Q: What is the target?

A: The C-terminal domain-containing protein of a DNA primase/nucleoside triphosphatase type from Frigoriglobus tundricola, possibly just one domain of it. Its partner is an 85-residue minibinder. Every structure here is computed and every binding outcome inferred from those structures, with nothing measured.

Q: These are the starting sequences.

Target: MVGAEEIVNEFTRLSSPLAGFIEDCCEVGPDKEQAADDLFRGWANWCQQNGHEVGSRTSFGTKLRAAVVGLGRVRVRDGDKLVWSYRGLRLTGEAANSVNVIG

Binder: SFAEVMRRHNQGVKLRARLAEVAELALEHGLYETAAQAYDQMAELYDRIVEVLIRRGLLTPEDIEEGREMIREFRERAAEARRRQ

The two are predicted to dock like this:
């Protein structure tokens, strides 16, 4: 059964600036991880579709950290190099496919 | 219709549904200010969507009026929730 505190917390989450993107395109969880460049591309794509301004990468990171509890940044090996990744969420569905195309 | 254009162009469909769910749960639990704020957020979401879709030339005049009527309805539901406070 859902209580009053949970309802207010859910509303607060949905009022954040990035809520539409996270709800449409992301799965939040401590075991989730997403390369930072790909996440920003997913955000930019969502913004284009929804008429939202993309803003700077720095502003996105700041807002994302505020929106996702426990968000972390880690360097992850990708072949011969390390890339920055966010820990705490990942892209899902169409958004994940659109940033991971190999062509 | 306005709803068809929203769906075709991926405009806020999931966020709107989540906000509606929170508003209804809030009403059921007597959290009238939370419900009102959720309805106001839905109105703001739709106002942005209508404006974006107008600029992209994707709405007929009938679609625009339908969208504006939905915005007015959300604002009225917010006002009604606050009167229950």
């Amino acid at each position: 059964m859902v209580g009053a505190e949970e309802i207010v917390n859910e509303f607060t989450r949905l009022s954040s600036p990035l809520a539409g993107f996270i709800e449409d395109c992301c799965e939040v969880g401590p075991d989730k991880e997403q390369a930072a460049d790909d996440l920003f591309r997913g955000w930019a794509n969502w913004c284009q579709q929804n008429g939202h301004e993309v803003g700077s990468r720095t502003s996105f990171g700041t807002k994302l950290r505020a929106a996702v509890v426990g968000l972390g940044r880690v360097r992850v090996r990708d072949g011969d190099k390390l890339v920055w990744s966010y820990r705490g969420l990942r892209l899902t569905g169409e958004a994940a496919n659109s940033v991971n195309v190999i062509g | 219709s306005f709803a068809e254009v929203m769906r075709r162009h991926n405009q806020g469909v999931k966020l709107r549904a989540r906000l509606a769910e929170v508003a209804e749960l809030a009403l059921e639990h007597g959290l009238y200010e939370t419900a009102a704020q959720a309805y106001d957020q839905m109105a703001e979401l739709y106002d942005r969507i209508v404006e974006v879709l107008i600029r992209r030339g994707l709405l007929t005049p009938e679609d625009i009026e339908e969208g504006r009527e939905m915005i007015r309805e959300f604002r009225e539901r917010a006002a009604e929730a606050r009167r229950r406070q």

Where is the site?

A: Mainly on target helices. The binder's second and third helices cover a hydrophobic patch of target Ile7, Phe11 and Leu14. Acidic Glu10, Glu23 and Asp24 and polar Gln49 and Asn50 lie around it. Each candidate is compared with its parent, the best design up to that point.

Q: Binder Val13, in helix 2, has no steady target contact. What's the likely effect of Val13 to Ala?

A: Likely a gain in binding, and this becomes the parent. Ala13 only grazes target Asp24, but binder Asn10 now hydrogen-bonds to target Asn50, and binder Gln11 to target Gln49. The smaller, helix-friendly residue may let the neighbouring loop settle.

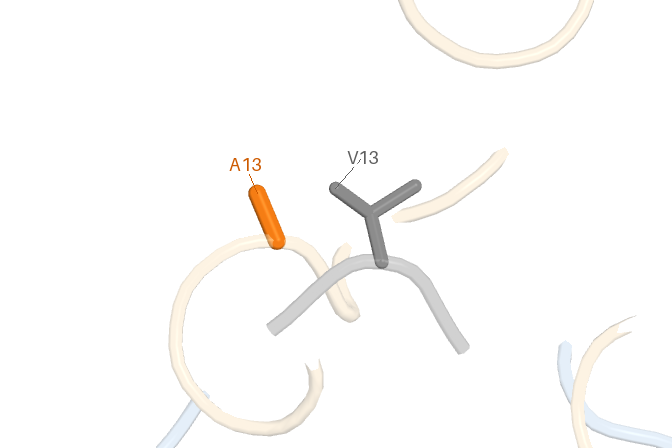
Binder Val13 to Ala, with no target residue close enough to draw; close-ups show old side chains gray, new ones orange and target residues blue. Only one of the repeated predictions is pictured each time, with dashes for its possible hydrogen bonds; the text follows the consensus of the predictions, so the two can differ.

Q: Binder Gln11, in that loop, lies against target Gln49 and bonds to it through the backbone. Does Gln11 to Phe hurt or help?

A: It is predicted to hurt badly. The ring still meets target Gln49, but the backbone bond goes, as does binder Asn10's bond to target Asn50. The contacts don't explain so large a drop.

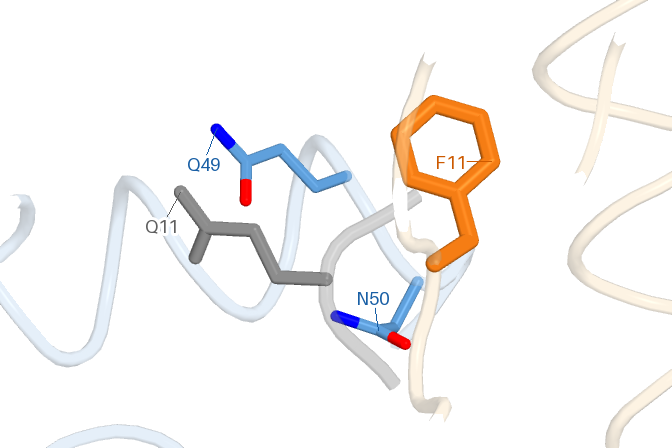
Binder Gln11 to Phe near target Gln49 and Asn50, with the old binder laid onto the new pose.

Q: Binder Ala38, in helix 3, rests on target Phe11. Good or bad for binding: Ala38 to Phe?

A: Very bad, by prediction. Phe38 keeps that contact, but binder Thr34 loses it, and binder Arg18 loses its salt bridge to target Glu23. A second ring probably overfills the space.

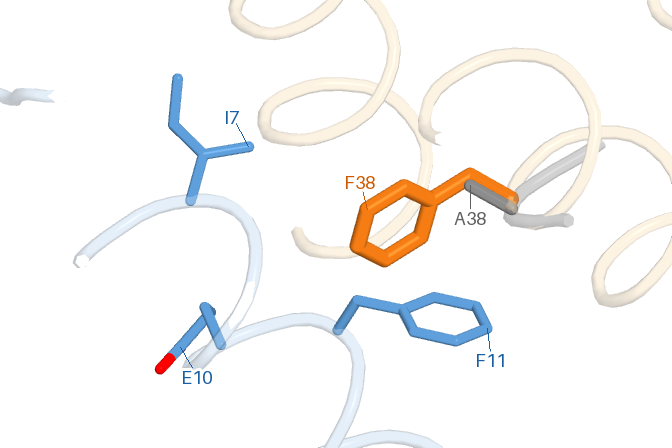
Binder Ala38 to Phe beside target Ile7, Glu10 and Phe11.

Q: Binder Gln11 touches target Gln49, while binder Arg48 bonds to target Gly51's backbone and leans on His52. What happens with Gln11 to Ala plus Arg48 to Gln?

A: Binding likely goes down. Ala11 still touches target Gln49 without the backbone bond, and Gln48 only brushes target Asn50 and Gly51. Glutamine may lack the reach, but this pair alone can't assign blame.

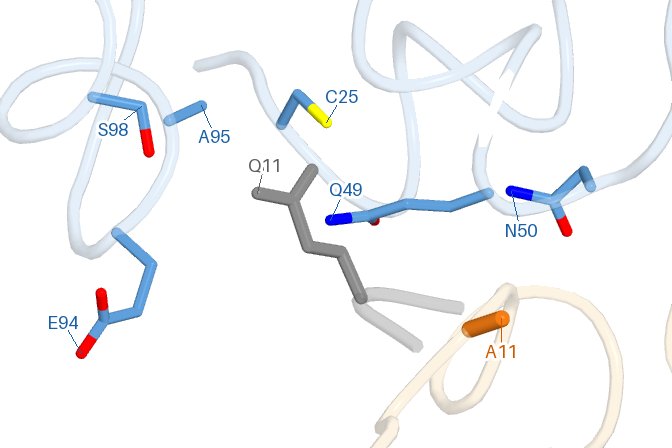
Binder Gln11 to Ala, with target Gln49, Asn50 and Glu94 among its neighbours.

Q: Binder Ile49 lightly touches target Gln49 and Asn50. What's the likely effect of Ile49 to Ser?

A: Likely a loss. Ser49 makes no steady contact, and binder Asn10 and Gln11 lose their hydrogen bonds to those two target residues. Isoleucine may brace the binder's loop.

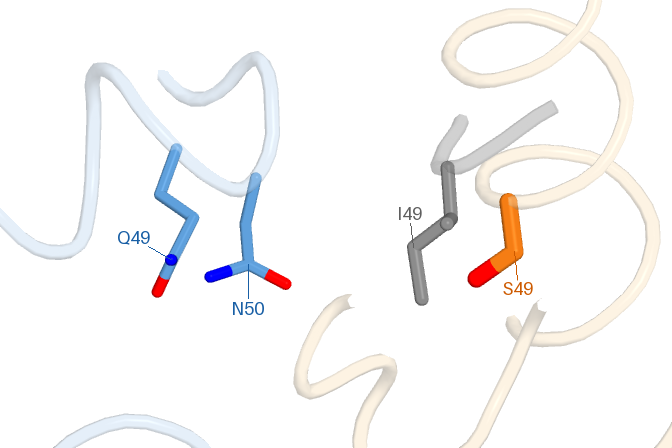
Binder Ile49 to Ser near target Gln49 and Asn50.

Q: Binder Ala26 grazes target Ile7, and binder Arg48 holds target Gly51 and His52. Do Ala26 to Lys and Arg48 to Leu together hurt or help?

A: They are predicted to hurt severely, leaving no reliable placement for the binder. Lysine brings charge near a hydrophobic patch and leucine's side chain can't hydrogen-bond, so either could be responsible.

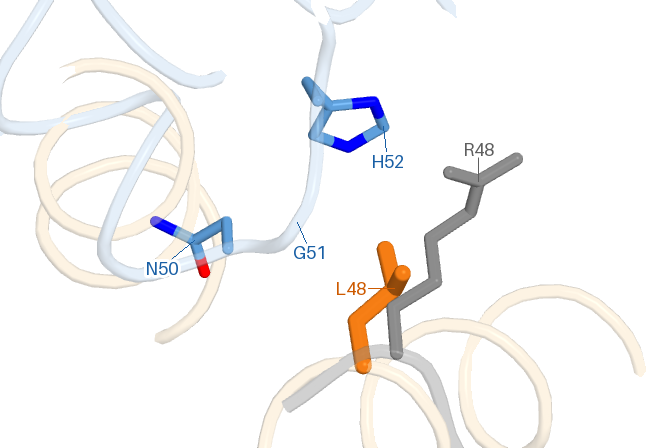
Binder Arg48 to Leu, laid onto the parent's pose, by target Asn50, Gly51 and His52.

Q: Good or bad: binder Ala26 to Arg alone, at that light contact with target Ile7?

A: Very bad in the prediction, again with no trustworthy pose. There is probably too little room for a long side chain, which suggests lysine could have sufficed to spoil the previous candidate.

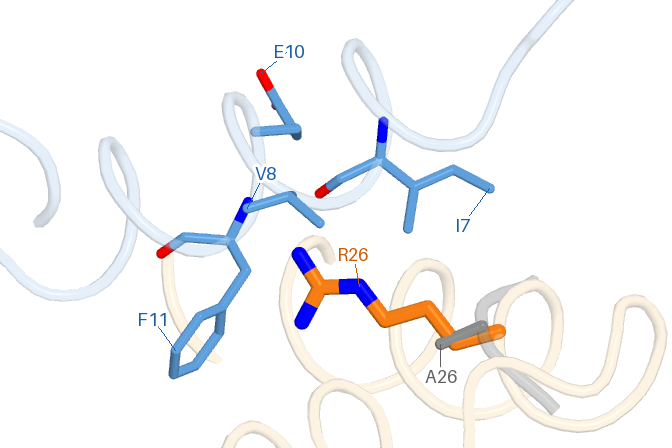
Binder Ala26 to Arg, laid onto the parent's pose, by target Ile7, Val8, Glu10 and Phe11.

Q: What happens when binder Gln11, against target Gln49, goes to Met?

A: Binding likely falls. Met11 finds no steady partner, and the bonds from binder Asn10 to target Asn50 and binder Lys14 to target Asp24 disappear. The loop may sit differently.

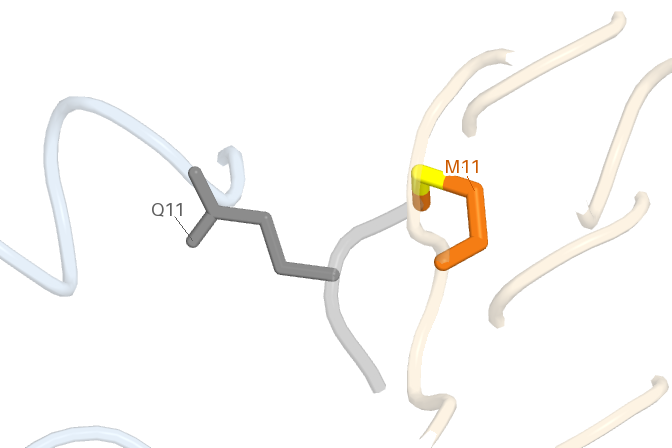
Binder Gln11 to Met, with the old binder laid onto the new pose and no target residue close enough to draw.

Q: What's the likely effect of binder Gln11 to Ala alone, at the same Gln49 contact?

A: Likely no real change, so the parent stays. Ala11 skims target Asp24 and Gln49. Binder Asn10's bond to target Asn50 goes here too, so losing it can't alone explain the other drops. This also points to Arg48 to Gln as the costly half of the earlier pair.

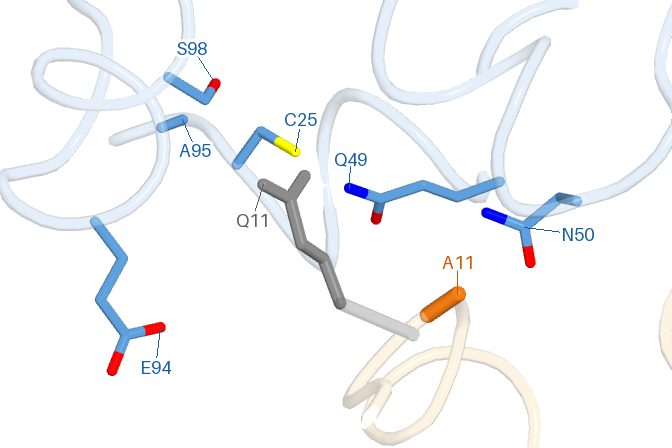
Binder Gln11 to Ala near target Cys25, Gln49, Asn50 and Glu94.

Q: Binder Ala38 sits on target Phe11. Does Ala38 to Val hurt or help?

A: It is predicted to help, and joins Ala13 in the parent. Val38 keeps the contact and binder Gln41 regains its own with that ring, though a few others go, including binder Arg18's salt bridge to target Glu23. Valine probably fills a gap too small for phenylalanine.

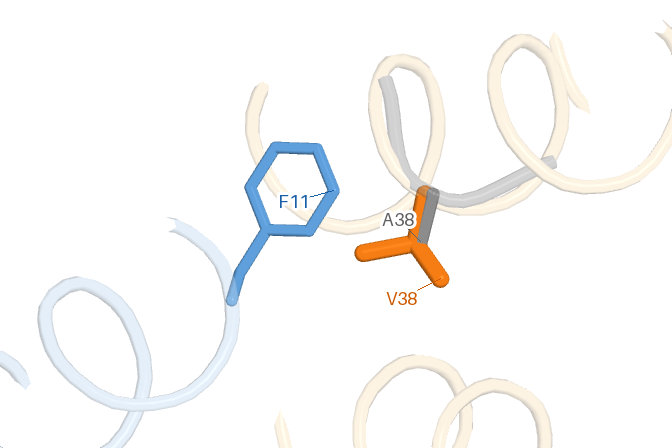
Binder Ala38 to Val against target Phe11.

Q: Binder Gln41 now lies on target Phe11. Good or bad: Gln41 to Ile?

A: Predicted to be very bad, with no dependable pose. Isoleucine branches right beside the backbone and may fit poorly here, but no contacts are available to confirm that.

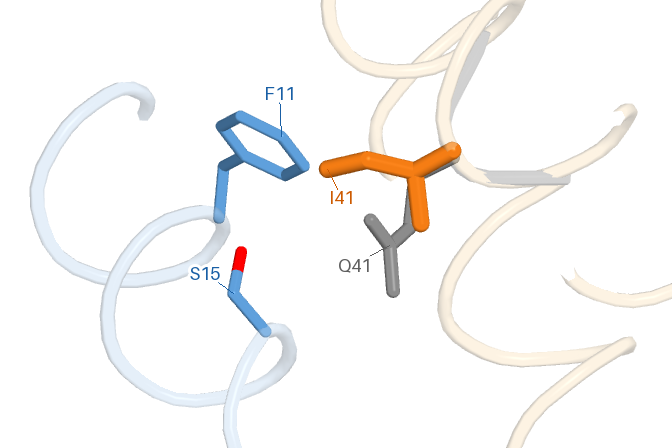
Binder Gln41 to Ile, laid onto the parent's pose, by target Phe11 and Ser15.

Q: Binder Asn10 hydrogen-bonds to target Asn50 and the backbone of Gln49. What happens with Asn10 to Arg?

A: Binding likely drops sharply. Arg10 has no steady contact, and binder Gln11 loses its backbone bond to target Gln49. The short amide seems to suit these partners in a way that long, charged arginine does not.

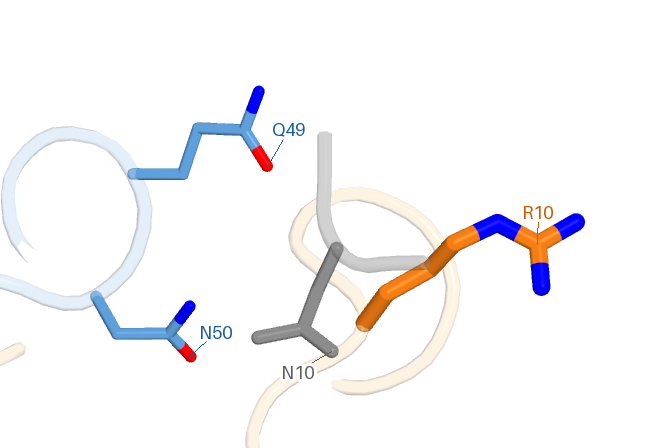
Binder Asn10 to Arg near target Gln49 and Asn50.

Q: Binder Leu15 covers target Leu14 and Gly20, with a backbone bond to Asp24. Binder Arg48 bonds to target Gly51 and His52. What's the likely effect of Leu15 to Glu with Arg48 to Lys?

A: Likely a large loss, with no credible pose. Glutamate would put negative charge on a hydrophobic spot near target Glu23 and Asp24, and lysine has fewer bonding options than arginine. Their shares can't be separated.

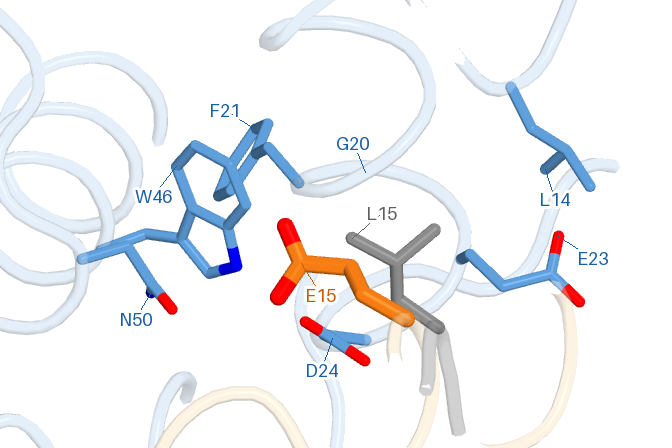
Binder Leu15 to Glu, laid onto the parent's pose, near target Leu14, Gly20, Glu23, Asp24 and Trp46.

Q: Binder Arg18 forms a salt bridge with target Glu10 and touches Leu14, though it is close to like-charged Arg13. Binder Val22 meets target Phe11. Do Arg18 to Phe and Val22 to Thr hurt or help?

A: They are predicted to hurt greatly, and no convincing pose remains. One edit removes the bridging charge and the other puts a hydroxyl by an aromatic ring. Either or both may matter.

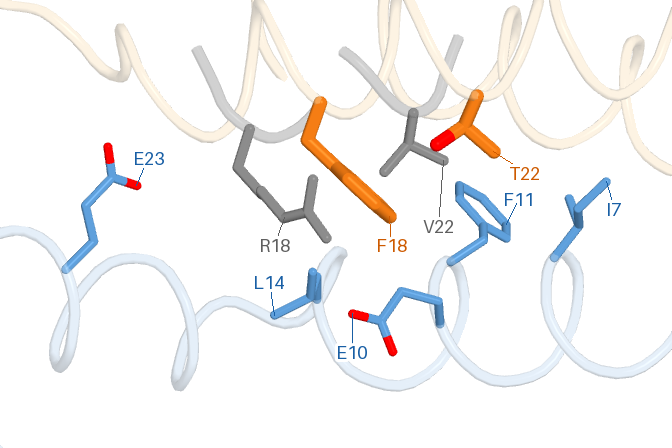
Binder Arg18 to Phe and Val22 to Thr, near target Glu10, Phe11 and Leu14.

Q: Good or bad: binder Ala26, just touching target Ile7, to Gln?

A: Very bad, as modelled, with no reliable placement. Glutamine is neutral, so size or polarity is a likelier problem at this position than charge alone.

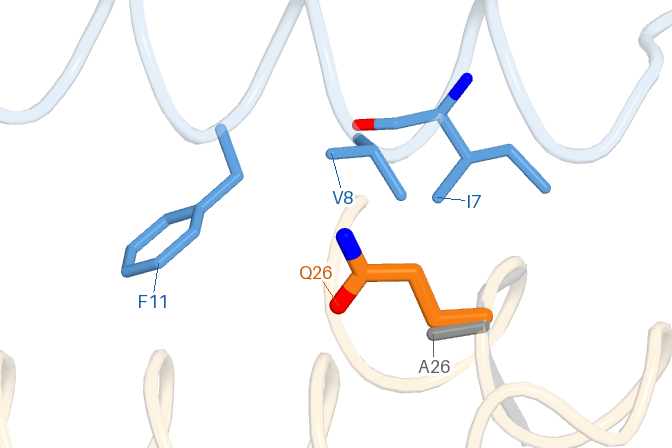
Binder Ala26 to Gln, laid onto the parent's pose, by target Ile7, Val8 and Phe11.

Q: Binder Leu19 presses on target Leu14. What happens with Leu19 to Ile?

A: Binding likely stays put, and the edit isn't kept. Ile19 only brushes target Leu14 and binder Leu15 loses contact with it, but binder Gln41 gains a bond to its backbone. These shifts may cancel.

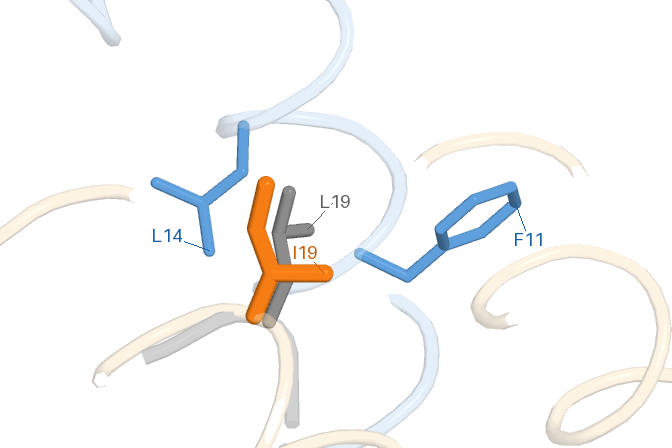
Binder Leu19 to Ile beside target Phe11 and Leu14.

Q: Binder Gln11 now touches target Glu94 and keeps its backbone bond to Gln49. Binder Leu15 covers target Leu14 and Gly20. What's the likely effect of Gln11 to Phe with Leu15 to Tyr?

A: Likely a gain, and both enter the parent. Binder Phe11 nestles against target Cys25, Gln49, Glu94 and Ala95, retaining the backbone bond. Tyr15 keeps leucine's contacts, adds target Glu23 and Trp46, and hydrogen-bonds to target Leu14's backbone.

Phenylalanine alone fared badly on an earlier parent, so it may depend on Tyr15 or Val38 to seat it. Tyr15 never appears alone, so the credit goes to the pair.

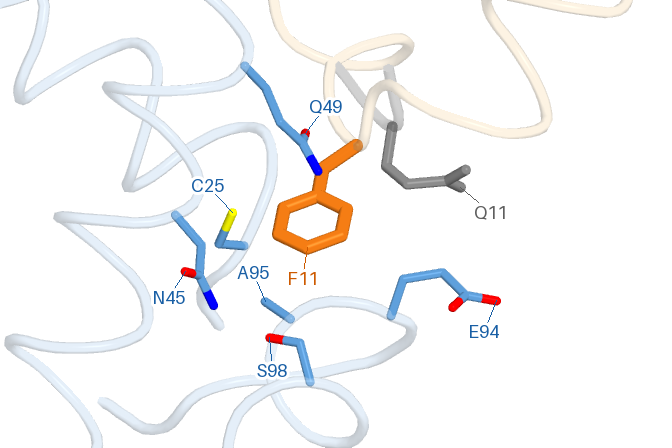
Binder Gln11 to Phe among target Cys25, Gln49, Glu94 and Ala95.

Q: Binder Gln41 touches target Phe11 and Ser15 and bonds to Leu14's backbone. Does Gln41 to Phe hurt or help?

A: Neither, by prediction, so glutamine stays. Phe41 keeps both packing contacts without the hydrogen bond. That bond seems dispensable, and the earlier trouble with isoleucine looks more like shape than hydrophobicity, although the parents differ.

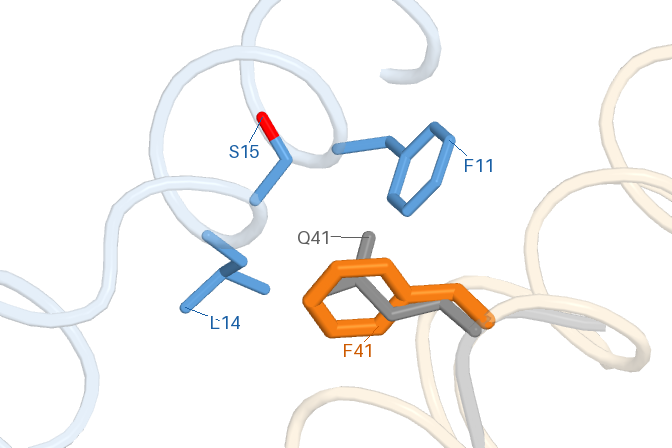
Binder Gln41 to Phe by target Phe11, Leu14 and Ser15.

Q: Binder Ile49 still skims target Gln49 and Asn50. Good or bad: Ile49 to Tyr?

A: Predicted to be very bad. Tyr49 only grazes target Asn50, binder Asn10 loses both hydrogen bonds, and binder Phe11 leaves target Cys25. Since smaller serine also loosens these loop contacts, isoleucine's particular shape probably supports them.

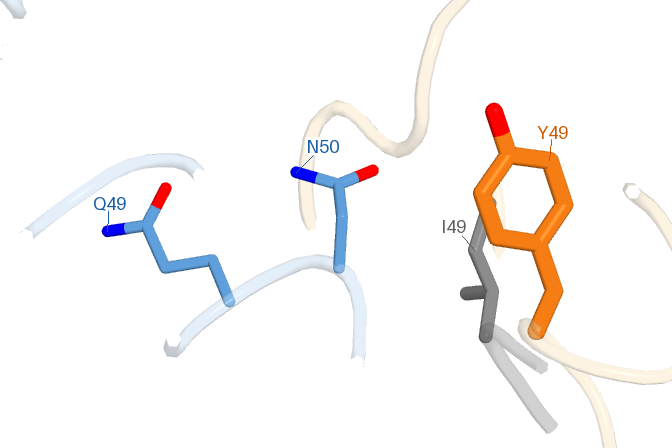
Binder Ile49 to Tyr near target Gln49 and Asn50.

Q: Which design comes out best?

A: The one carrying Val13 to Ala, Ala38 to Val, Gln11 to Phe and Leu15 to Tyr. It is predicted to bind far better than the start, with a confidently modelled interface.

Final binder: SFAEVMRRHNFGAKYRARLAEVAELALEHGLYETAAQVYDQMAELYDRIVEVLIRRGLLTPEDIEEGREMIREFRERAAEARRRQ

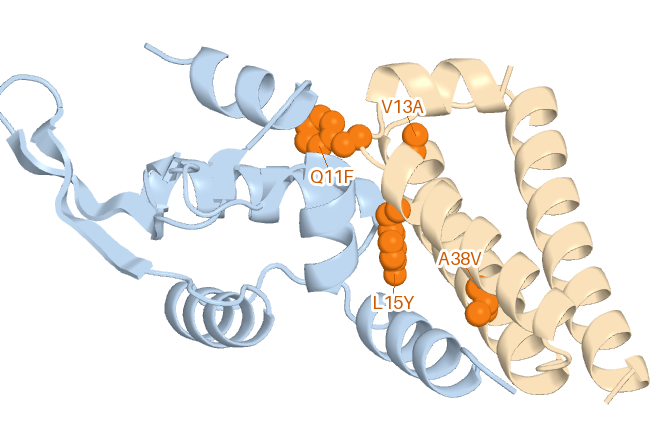
The final complex, target pale blue and binder pale orange, with side chains that differ from the start as orange spheres.

Q: What does this target want from a binder?

A: The predictions favor closely fitted hydrophobic cover for its Ile7, Phe11 and Leu14. Binder Leu25, His29 and Leu31 cover the first, Val22, Val38 and Gln41 the second, and Tyr15 and Leu19 the third. Binder position 38 does best with valine, while 41 tolerates phenylalanine and 19 isoleucine. Aromatics at binder 11 and 15 are favored as a pair, reaching toward target Cys25, Ala95 and Trp46.

Around the rim, they favor binder Asn10 bonding to target Gln49 and Asn50, with small Ala13 and the branched Ile49 apparently supporting it. Binder Arg18 by target Glu10 and Arg48 by target Gly51 and His52 look worth keeping, though both are only ever changed in paired edits.

They disfavor long polar side chains at binder 26, a ring at 38, isoleucine at 41, arginine at 10, methionine at 11, serine or tyrosine at 49 and, less certainly, an acid at 15. Even positions that hardly touch the target can be predicted to matter greatly.